Antibody Fv design against ATP synthase subunit delta

This site on ATP synthase subunit delta from Lactobacillales posed a problem of mixed chemistry. A loop bearing an arginine and two aspartates lay beside helices presenting leucines, an isoleucine, a glutamate and a lysine. A binder had to cover nonpolar surface while compensating charged groups for the water it displaced.

The target sequence, possibly a single domain of the protein, was: MKLSKYEVGKRYGKAIFELAVENDCLAQTHQELLELKSIFEKMPEIGLLLTDVRLDTTKKQAIVDVLTKDCSNLVKESAQVIFENSRFVEFPYIVDSFTKLYNEEFAILEGTVITAVPLSAQQKAKLEEKILAKFGLKSAELKEIVDPSIIGGVIVEANHQVIDGSLKTQLENIKAKLL

The starting antibody Fv was: VH: EVQLVQSGAEVKKPGASVKVSCKASGYTITDYAIYWVRQAPGQGLEWIGEINLELDIINFNEKFKSRATLTVDTSTSTAYLELSSLRSEDTAVYYCARWGREIYWGQGTLVTVSS VL: DIQMTQSPSSLSASVGDRVTITCKASQNILFALAWFQQKPGKAPKGLIRSADTLESGVPSRFSGSGSGTDFTLTISSLQPEDFATYYCQQYFSFPYTFGQGTKVEIK

In silico complex, binder last:
């Protein structure tokens, strides 16, 4: 029976999450999974290669060992199970499912900040404080994207909402009021 | 015991389509990828594409993507390559292969495209 | 696309000679490289997978080596039945690509 990538991600992500809860290592596990995911994003071929029966299993095992060399035993063992069940094609979905459960557990806002120019560390911290106060949350993990086309100001995409404070949008709103 | 038996030679006119069959025996056809390769007369090997039903992968060499279709009929254990809008430069021997721990090749199918 | 370049394009050697064929990838393909033998009028035959893993039924005089971008097929003692064209192929990233081939002729 074939499971969708989503279904595989949910099952493995939940299993790893529950094990990390039991072992009181959620934050470390999450950080390690994110670091591994970034490798898979930079080399999309790795998931297919680790699943490919045409490649020697000993050589594939060596790749898994290198990838997890500095990870906790929980992440090493989880990666081994994923490898043995040929699920590394689905690895990004597994991490995303873990991340969803992690954020729900800690009431963490995850989102994207789009600006016309790069923010300074002080500007980013101030923006995060305002966003957290608006949503009544404890912490935020915001990805910064620089897009000069917004002319100025800030767009925040978080919690399925878009807060568009860009100058471009403000000018368009003024135009609409004059008609 | 693994065998891949391909359909016979075909002669086509430019603009036509051809559908080459590749009947698998000795294993379950959905367990391994089937890939397709062609070889023009006097030329090297050229990869056309791969179909892997277990991983839900169908990929093509970009050169063929708009004209090629790969399918598998599990009830007859037969893989198909269909190539449309044929040109004279498509004249080649077309091979299927099943590639797992070992690779097994079909015998080849000569497709000749001439006016 | 990953380009595969074989050297030499052809060679002549005597029975018993050590023959070396090289294959260079345009980018790192780790160990995802296969070698094939093809005799005139025949389908290709798999020799090596994973850069150095001998396929079943292939004589031990054939060996593969390398990783990354530089790969080698070696025939330690050439036999009359080894007259053929040899191809490398990467299967690291789609589209898979072949080298242009190396024709081995026996003197």
């Amino acid at each position: 029976m074939k499971l969708s990538k989503y279904e595989v991600g949910k099952r493995y992500g939940k299993a790893i999450f529950e094990l990390a809860v039991e072992n009181d290592c959620l934050a470390q596990t999450h950080q390690e999974l994110l670091e591994l995911k970034s490798i898979f994003e930079k080399m999309p071929e790795i998931g297919l290669l680790l699943t490919d029966v045409r490649l020697d299993t000993t050589k594939k095992q060596a790749i898994v060992d290198v990838l997890t060399k500095d990870c906790s035993n929980l992440v090493k063992e989880s990666a081994q199970v994923i490898f043995e069940n040929s699920r590394f094609v689905e690895f990004p979905y597994i991490v995303d499912s873990f991340t969803k459960l992690y954020n729900e557990e800690f009431a963490i806002l995850e989102g994207t900040v789009i600006t016309a120019v790069p923010l300074s560390a002080q500007q980013k911290a101030k923006l995060e404080e305002k966003i957290l106060a608006k949503f009544g949350l404890k912490s935020a993990e915001l990805k910064e994207i620089v897009d000069p086309s917004i002319i100025g100001g800030v767009i925040v995409e978080a919690n399925h909402q878009v807060i568009d404070g860009s100058l471009k949008t403000q000018l368009e709103n003024i135009k609409a009021k004059l008609l | 015991e693994v065998q891949l038996v391909q359909s016979g030679a075909e002669v086509k006119k430019p603009g036509a389509s051809v559908k080459v069959s590749c009947k698998a025996s000795g294993y379950t056809i959905t367990d391994y990828a089937i890939y397709w390769v062609r070889q023009a007369p006097g030329q090297g090997l050229e990869w056309i594409g791969e179909i892997n039903l277990e991983l839900d992968i169908i990929n093509f060499n970009e050169k063929f993507k708009s004209r090629a279709t790969l399918t598998v009929d599990t009830s007859t254990s037969t893989a198909y390559l269909e190539l449309s809008s044929l040109r004279s430069e498509d004249t080649a021997v077309y091979y299927c292969a099943r590639w797992g721990r070992e690779i097994y090749w079909g015998q080849g199918t000569l497709v000749t495209v001439s006016s | 696309d990953i380009q595969m370049t074989q050297s030499p394009s052809s060679l002549s050697a005597s029975v018993g000679d050590r023959v070396t064929i090289t294959c260079k990838a345009s980018q790192n393909i780790l160990f995802a490289l296969a070698w094939f033998q093809q005799k005139p009028g025949k389908a290709p035959k798999g020799l090596i997978r994973s850069a150095d893993t001998l396929e079943s039924g292939v004589p031990s005089r054939f060996s593969g080596s390398g990783s990354g971008t530089d790969f080698t097929l070696t025939i330690s003692s050439l036999q009359p039945e080894d007259f053929a064209t040899y191809y490398c192929q990467q299967y690291f990233s789609f589209p898979y690509t072949f080298g242009q081939g190396t024709k081995v002729e026996i003197k």

All structures and outcomes were computed, so each change in binding is a prediction and was never measured. Numbering runs sequentially along each chain, and antibody residues are marked heavy or light. Each mutant was made from and compared with the baseline, the best design up to that point.

(1) Heavy W99D replaced a CDR-H3 tryptophan that lay against target Arg54. Predicted binding was greatly reduced, and the mutant could not be placed reliably on the target. Although aspartate complements arginine in charge, it probably could not replace the broad surface of an aromatic ring.

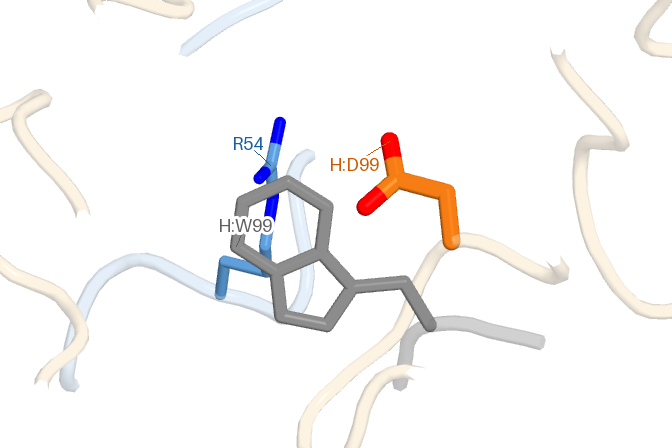
Heavy W99D is shown with target Arg54, the old side chain in gray, the new one in orange and the target in blue. In every panel, a dashed line is a polar contact in that particular model; some don't hold up in repeat predictions, and the text doesn't count them.

(2) Heavy G100R put arginine in place of a CDR-H3 glycine that only grazed target Val53 and Arg54. The mutant came out far behind in the prediction, with no dependable binding mode. A long cationic side chain may have crowded this loop and repelled target Arg54.

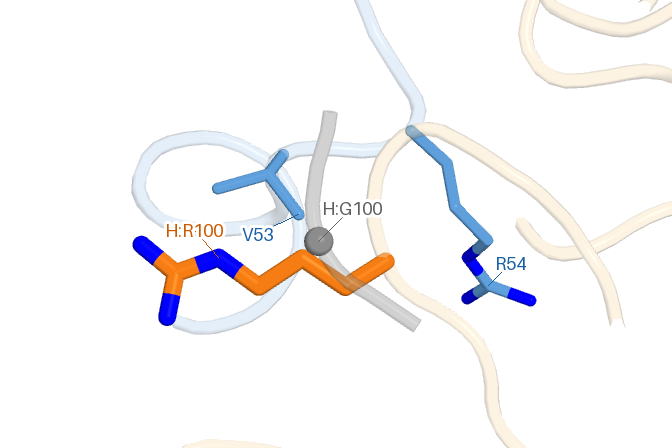
Heavy G100R is shown with target Val53 and Arg54.

(3) Light S50Y altered a CDR-L2 serine that hydrogen-bonded to the backbone of target Asp56 and rested against that residue and target Lys59. The modelled interface deteriorated severely, leaving the antibody's orientation uncertain. A site that held a small hydroxyl group so near the target backbone probably lacked room for a ring.

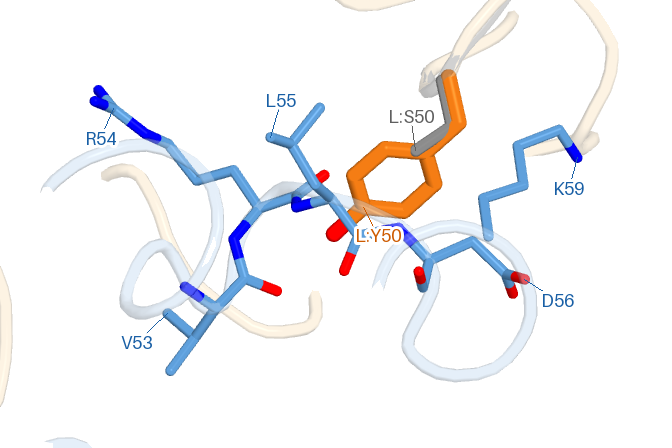
Light S50Y is laid onto the baseline pose beside target Val53, Arg54, Leu55, Asp56 and Lys59.

(4) Heavy I57M and light Y91F were introduced together. Heavy Ile57, in CDR-H2, scarcely reached target Leu48, while light Tyr91, in CDR-L3, contacted target Arg54 and Leu55 and hydrogen-bonded to the arginine's backbone. The mutant was predicted to bind better and became the baseline. Heavy Met57 settled against target Leu48, and light Phe91 gave up the hydrogen bond but added target Leu49 to its contacts. Nearby, light Ser50 hydrogen-bonded to the target Arg54 backbone and light Leu30 met target Ile63, while light Phe31 left target Leu55 and Ile63. Better coverage of the two helical leucines was a plausible cause, although neither mutation could be credited alone.

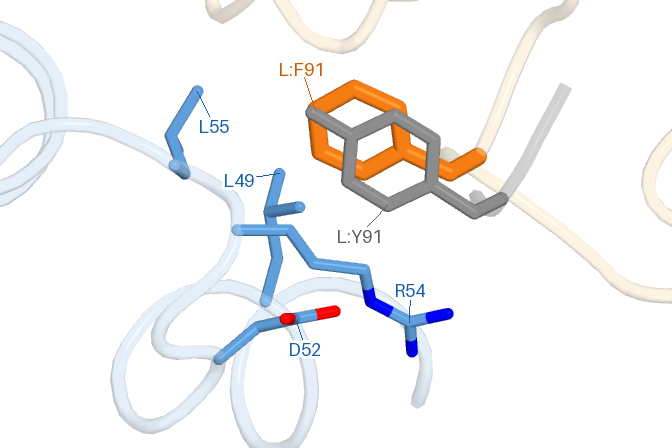
Light Y91F is shown with target Leu49, Asp52, Arg54 and Leu55.

(5) Heavy G100W placed tryptophan at the glycine that brushed target Val53 and Arg54. Predicted binding was reduced, even though the indole made contact with target Val53. Since arginine had also fared poorly, the position probably needed either the small size or the backbone freedom of glycine.

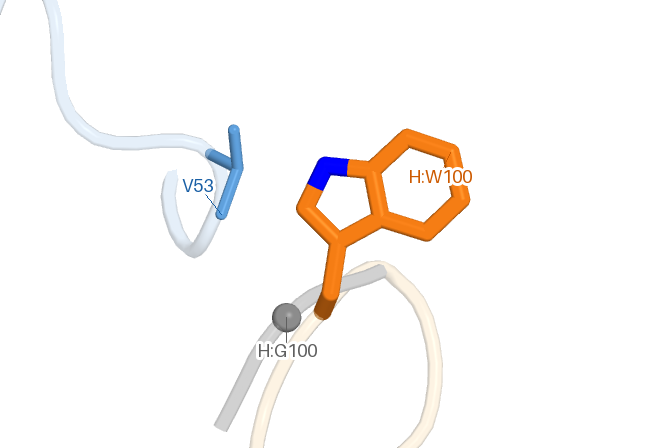
Heavy G100W is shown with target Val53.

(6) Light F92Y added a hydroxyl to a CDR-L3 ring that covered target Met43, Glu45 and Leu49. Predicted binding was essentially unchanged, and phenylalanine was retained. Tyrosine kept the contacts with target Glu45 and Leu49 but not Met43, suggesting that the methionine contact was dispensable.

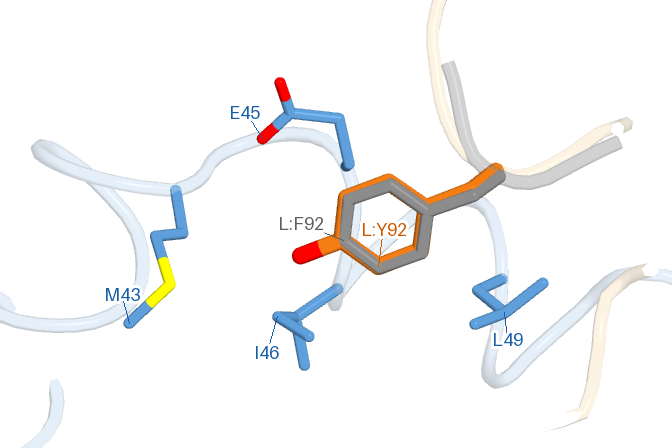
Light F92Y is shown with target Met43, Glu45, Ile46 and Leu49.

(7) Light D52Y was combined with the reversion light F91Y. Light Asp52, in CDR-L2, formed a salt bridge with target Lys59, and light Phe91 touched target Leu49, Arg54 and Leu55. The mutant was predicted to bind far worse and adopted no trustworthy pose. Replacing the salt bridge with a bulky neutral ring was the likelier cause, because the starting design had accommodated light Tyr91, but the two effects were not separated.

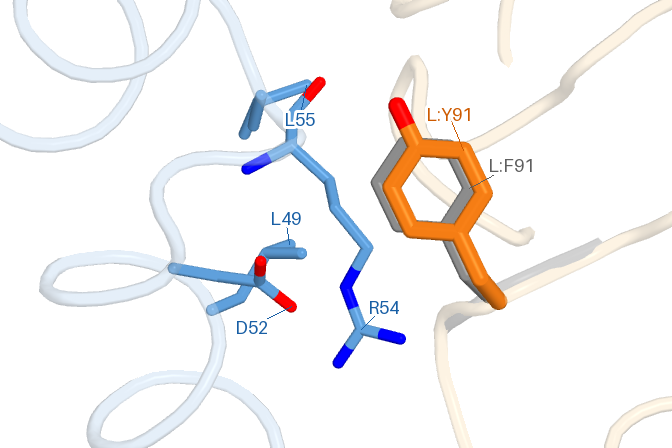
Light F91Y is laid onto the baseline pose beside target Leu49, Asp52, Arg54 and Leu55.

(8) Light F31L substituted leucine for a CDR-L1 phenylalanine resting on target Lys59. The modelled interface deteriorated. Leucine still touched the lysine, so no lost partner explained the result, though a flat ring may have covered the long lysine side chain more effectively.

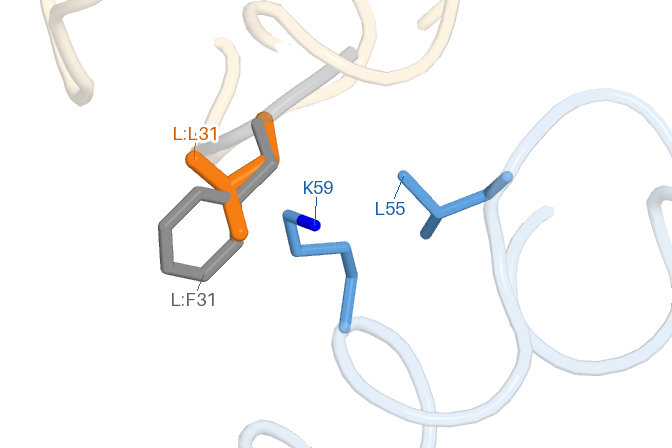
Light F31L is shown with target Leu55 and Lys59.

(9) Light F94Y modified a CDR-L3 phenylalanine in marginal contact with target Leu48. The mutant came out about level in the prediction and was not adopted. Tyrosine made no persistent contact with the target, but there had apparently been little to lose in this baseline.

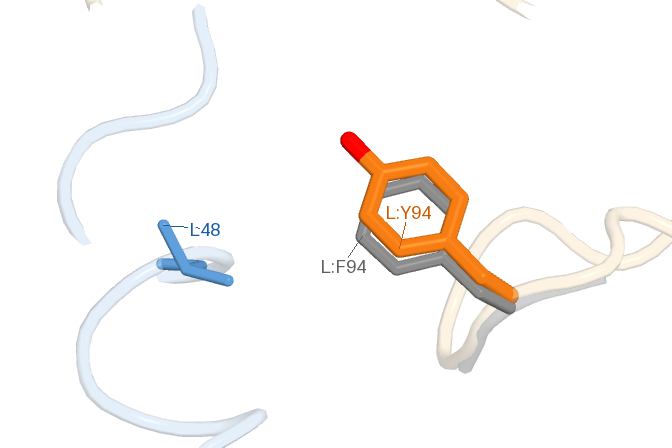
Light F94Y is shown with target Leu48.

(10) Heavy E54S removed the charge from a CDR-H2 residue that made a backbone hydrogen bond to target Lys2. Predicted binding stayed much the same, and the baseline stood. Serine preserved the bond, as was reasonable for an interaction that did not appear to need the carboxylate.

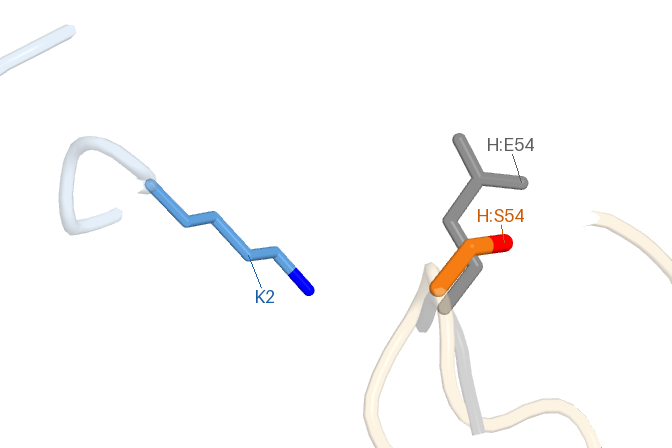
Heavy E54S is shown with target Lys2.

(11) Heavy W99Y exchanged the indole lying against target Arg54 for a phenol. The modelled interface improved, and the mutation was carried forward. Heavy Tyr99 stayed on the arginine while also touching and hydrogen-bonding to target Asp52. Target Arg54 additionally gained a backbone hydrogen bond from heavy Arg101 and contacts with heavy Ile103 and light Arg49. The smaller ring probably let these neighbours close around the arginine, while its hydroxyl supplied a partner for the aspartate.

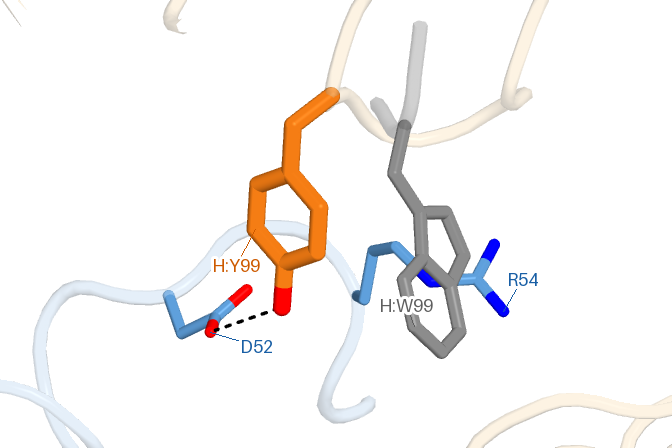
Heavy W99Y is shown with target Asp52 and Arg54.

(12) Light F94L replaced a ring that, in this baseline, sat against target Leu48. The mutant came out behind in the prediction, and its leucine held no lasting contact with the target. The shorter side chain probably failed to span the gap. Tyrosine had lacked this contact without penalty, but on an earlier baseline where phenylalanine hardly made it either.

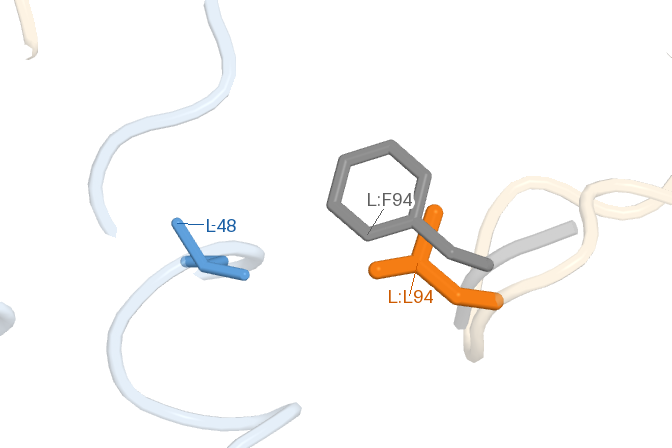
Light F94L is shown with target Leu48.

(13) Light F92W enlarged the ring covering target Met43, Glu45 and Leu49. Predicted binding was sharply reduced. Tryptophan touched the same three residues, so the contacts did not account for the loss. Given that tyrosine had been tolerated, the wider indole may have fitted only with strain.

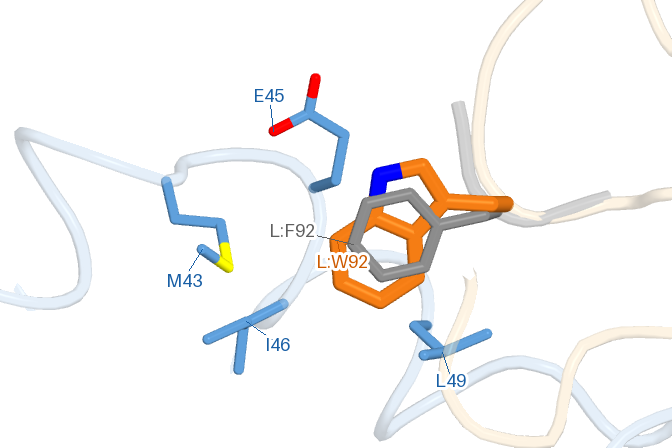
Light F92W is shown with target Met43, Glu45, Ile46 and Leu49.

(14) Heavy R101Y changed a CDR-H3 arginine that made a backbone hydrogen bond to target Arg54. The mutant was predicted to bind about equally well, and arginine was kept. The bond survived with tyrosine, suggesting that this position contributed chiefly through its main chain.

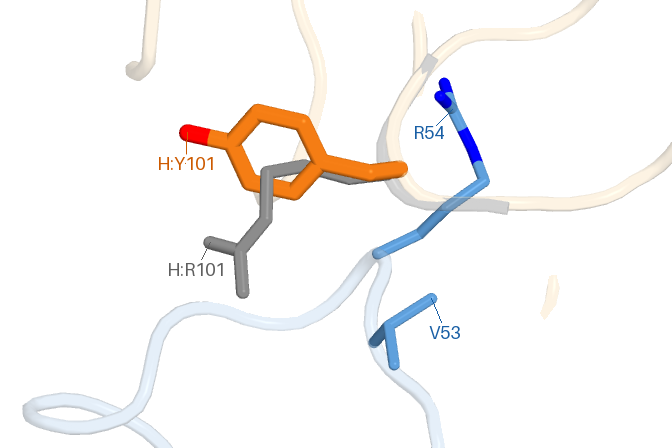
Heavy R101Y is shown with target Val53 and Arg54.

(15) Heavy Y99D put aspartate in place of the tyrosine that hydrogen-bonded to target Asp52 and lay against both it and target Arg54. The modelled interface deteriorated greatly. Heavy Asp99 did touch target Arg54 and form a salt bridge with it, and light Tyr96 also came into contact with the arginine. However, the links to target Asp52 vanished, and the arginine lost its hydrogen bond with heavy Arg101, its contact with heavy Ile103 and its salt bridge with light Glu55. Together with heavy W99D, this suggested that an aromatic ring organised the arginine's surroundings in a way that one ion pair could not.

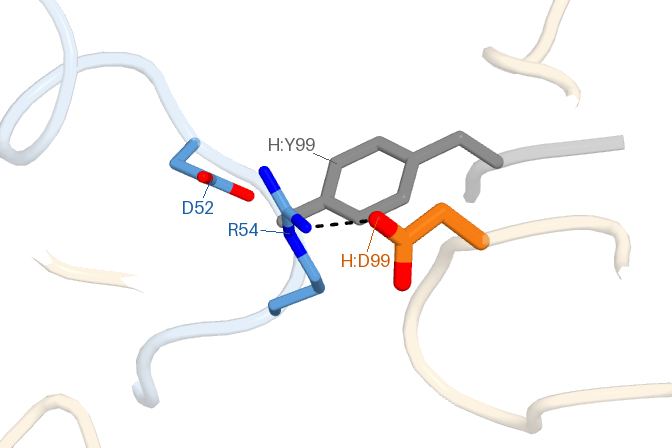
Heavy Y99D is shown with target Asp52 and Arg54.

(16) Light F31W introduced tryptophan where phenylalanine rested on target Lys59. Predicted binding was improved, and this mutant became the baseline. The contact partner remained the same, so the reason was uncertain. The order of tryptophan over phenylalanine over leucine was nevertheless consistent with a broader aromatic face covering more of the lysine, perhaps with a cation–π contribution.

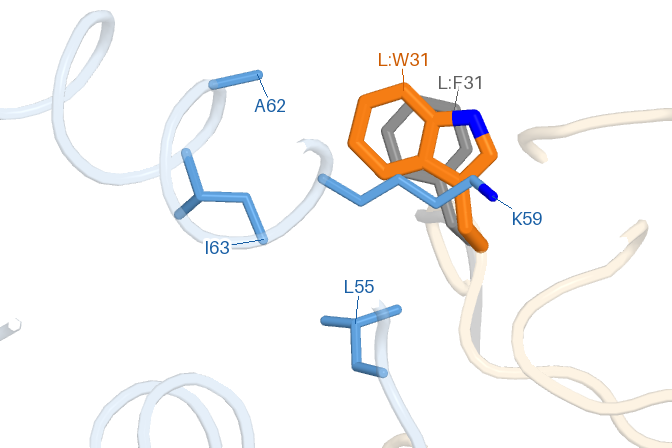
Light F31W is shown with target Leu55, Lys59, Ala62 and Ile63.

(17) Light F91L replaced a ring that by then contacted target Leu49, Asp52, Arg54 and Leu55. The mutant fell far behind in the prediction. Leucine only skimmed target Leu49 and Arg54. Light Leu30 lost target Ile63 to light Trp31, while light Ser50 left target Leu55 and traded its backbone hydrogen bond to target Lys59 for simple packing. The ring had probably filled the space between helix and loop and held neighbouring contacts in place.

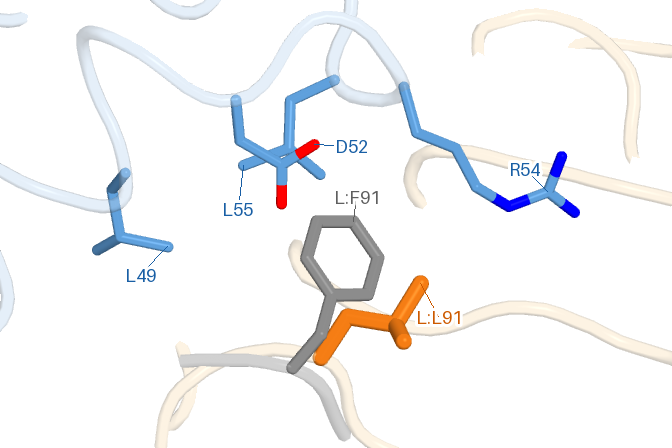
Light F91L is shown with target Leu49, Asp52, Arg54 and Leu55.

The best design overall was mutant 16, which carried heavy I57M and W99Y with light F31W and Y91F. It was predicted to bind far better than the starting antibody, and its interface was modelled with confidence.

Its sequence was: VH: EVQLVQSGAEVKKPGASVKVSCKASGYTITDYAIYWVRQAPGQGLEWIGEINLELDMINFNEKFKSRATLTVDTSTSTAYLELSSLRSEDTAVYYCARYGREIYWGQGTLVTVSS VL: DIQMTQSPSSLSASVGDRVTITCKASQNILWALAWFQQKPGKAPKGLIRSADTLESGVPSRFSGSGSGTDFTLTISSLQPEDFATYYCQQFFSFPYTFGQGTKVEIK

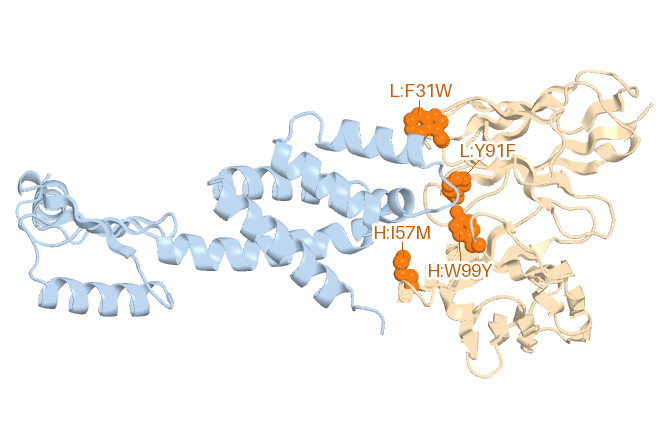
The final complex is shown with the target in pale blue, the antibody in pale orange and the side chains that differ from the start as orange spheres.

The predictions favored a binder that enclosed target Arg54. Heavy Tyr99 supplied a ring for the arginine and a hydrogen bond to target Asp52, supported by backbone bonds at heavy Gly100 and Arg101, packing from heavy Ile103 and light Arg49, and a countercharge from light Glu55. Target Leu48 and Leu49 were best covered by heavy Met57 and the phenyl rings at light positions 91, 92 and 94. Target Lys59 was best served by a broad aromatic at light 31 with an acid at light 52, and the backbone of target Asp56 by a small hydrogen-bonding residue at light 50.

Heavy positions 54 and 101 tolerated the substitutions tried. The predictions disfavored aspartate at heavy 99, bulky residues at heavy 100 or light 50, tryptophan at light 92, and leucine in place of the rings at light 31, 91 or 94. Despite the site's many charges, they favored aromatic side chains sized to each position over an added opposite charge.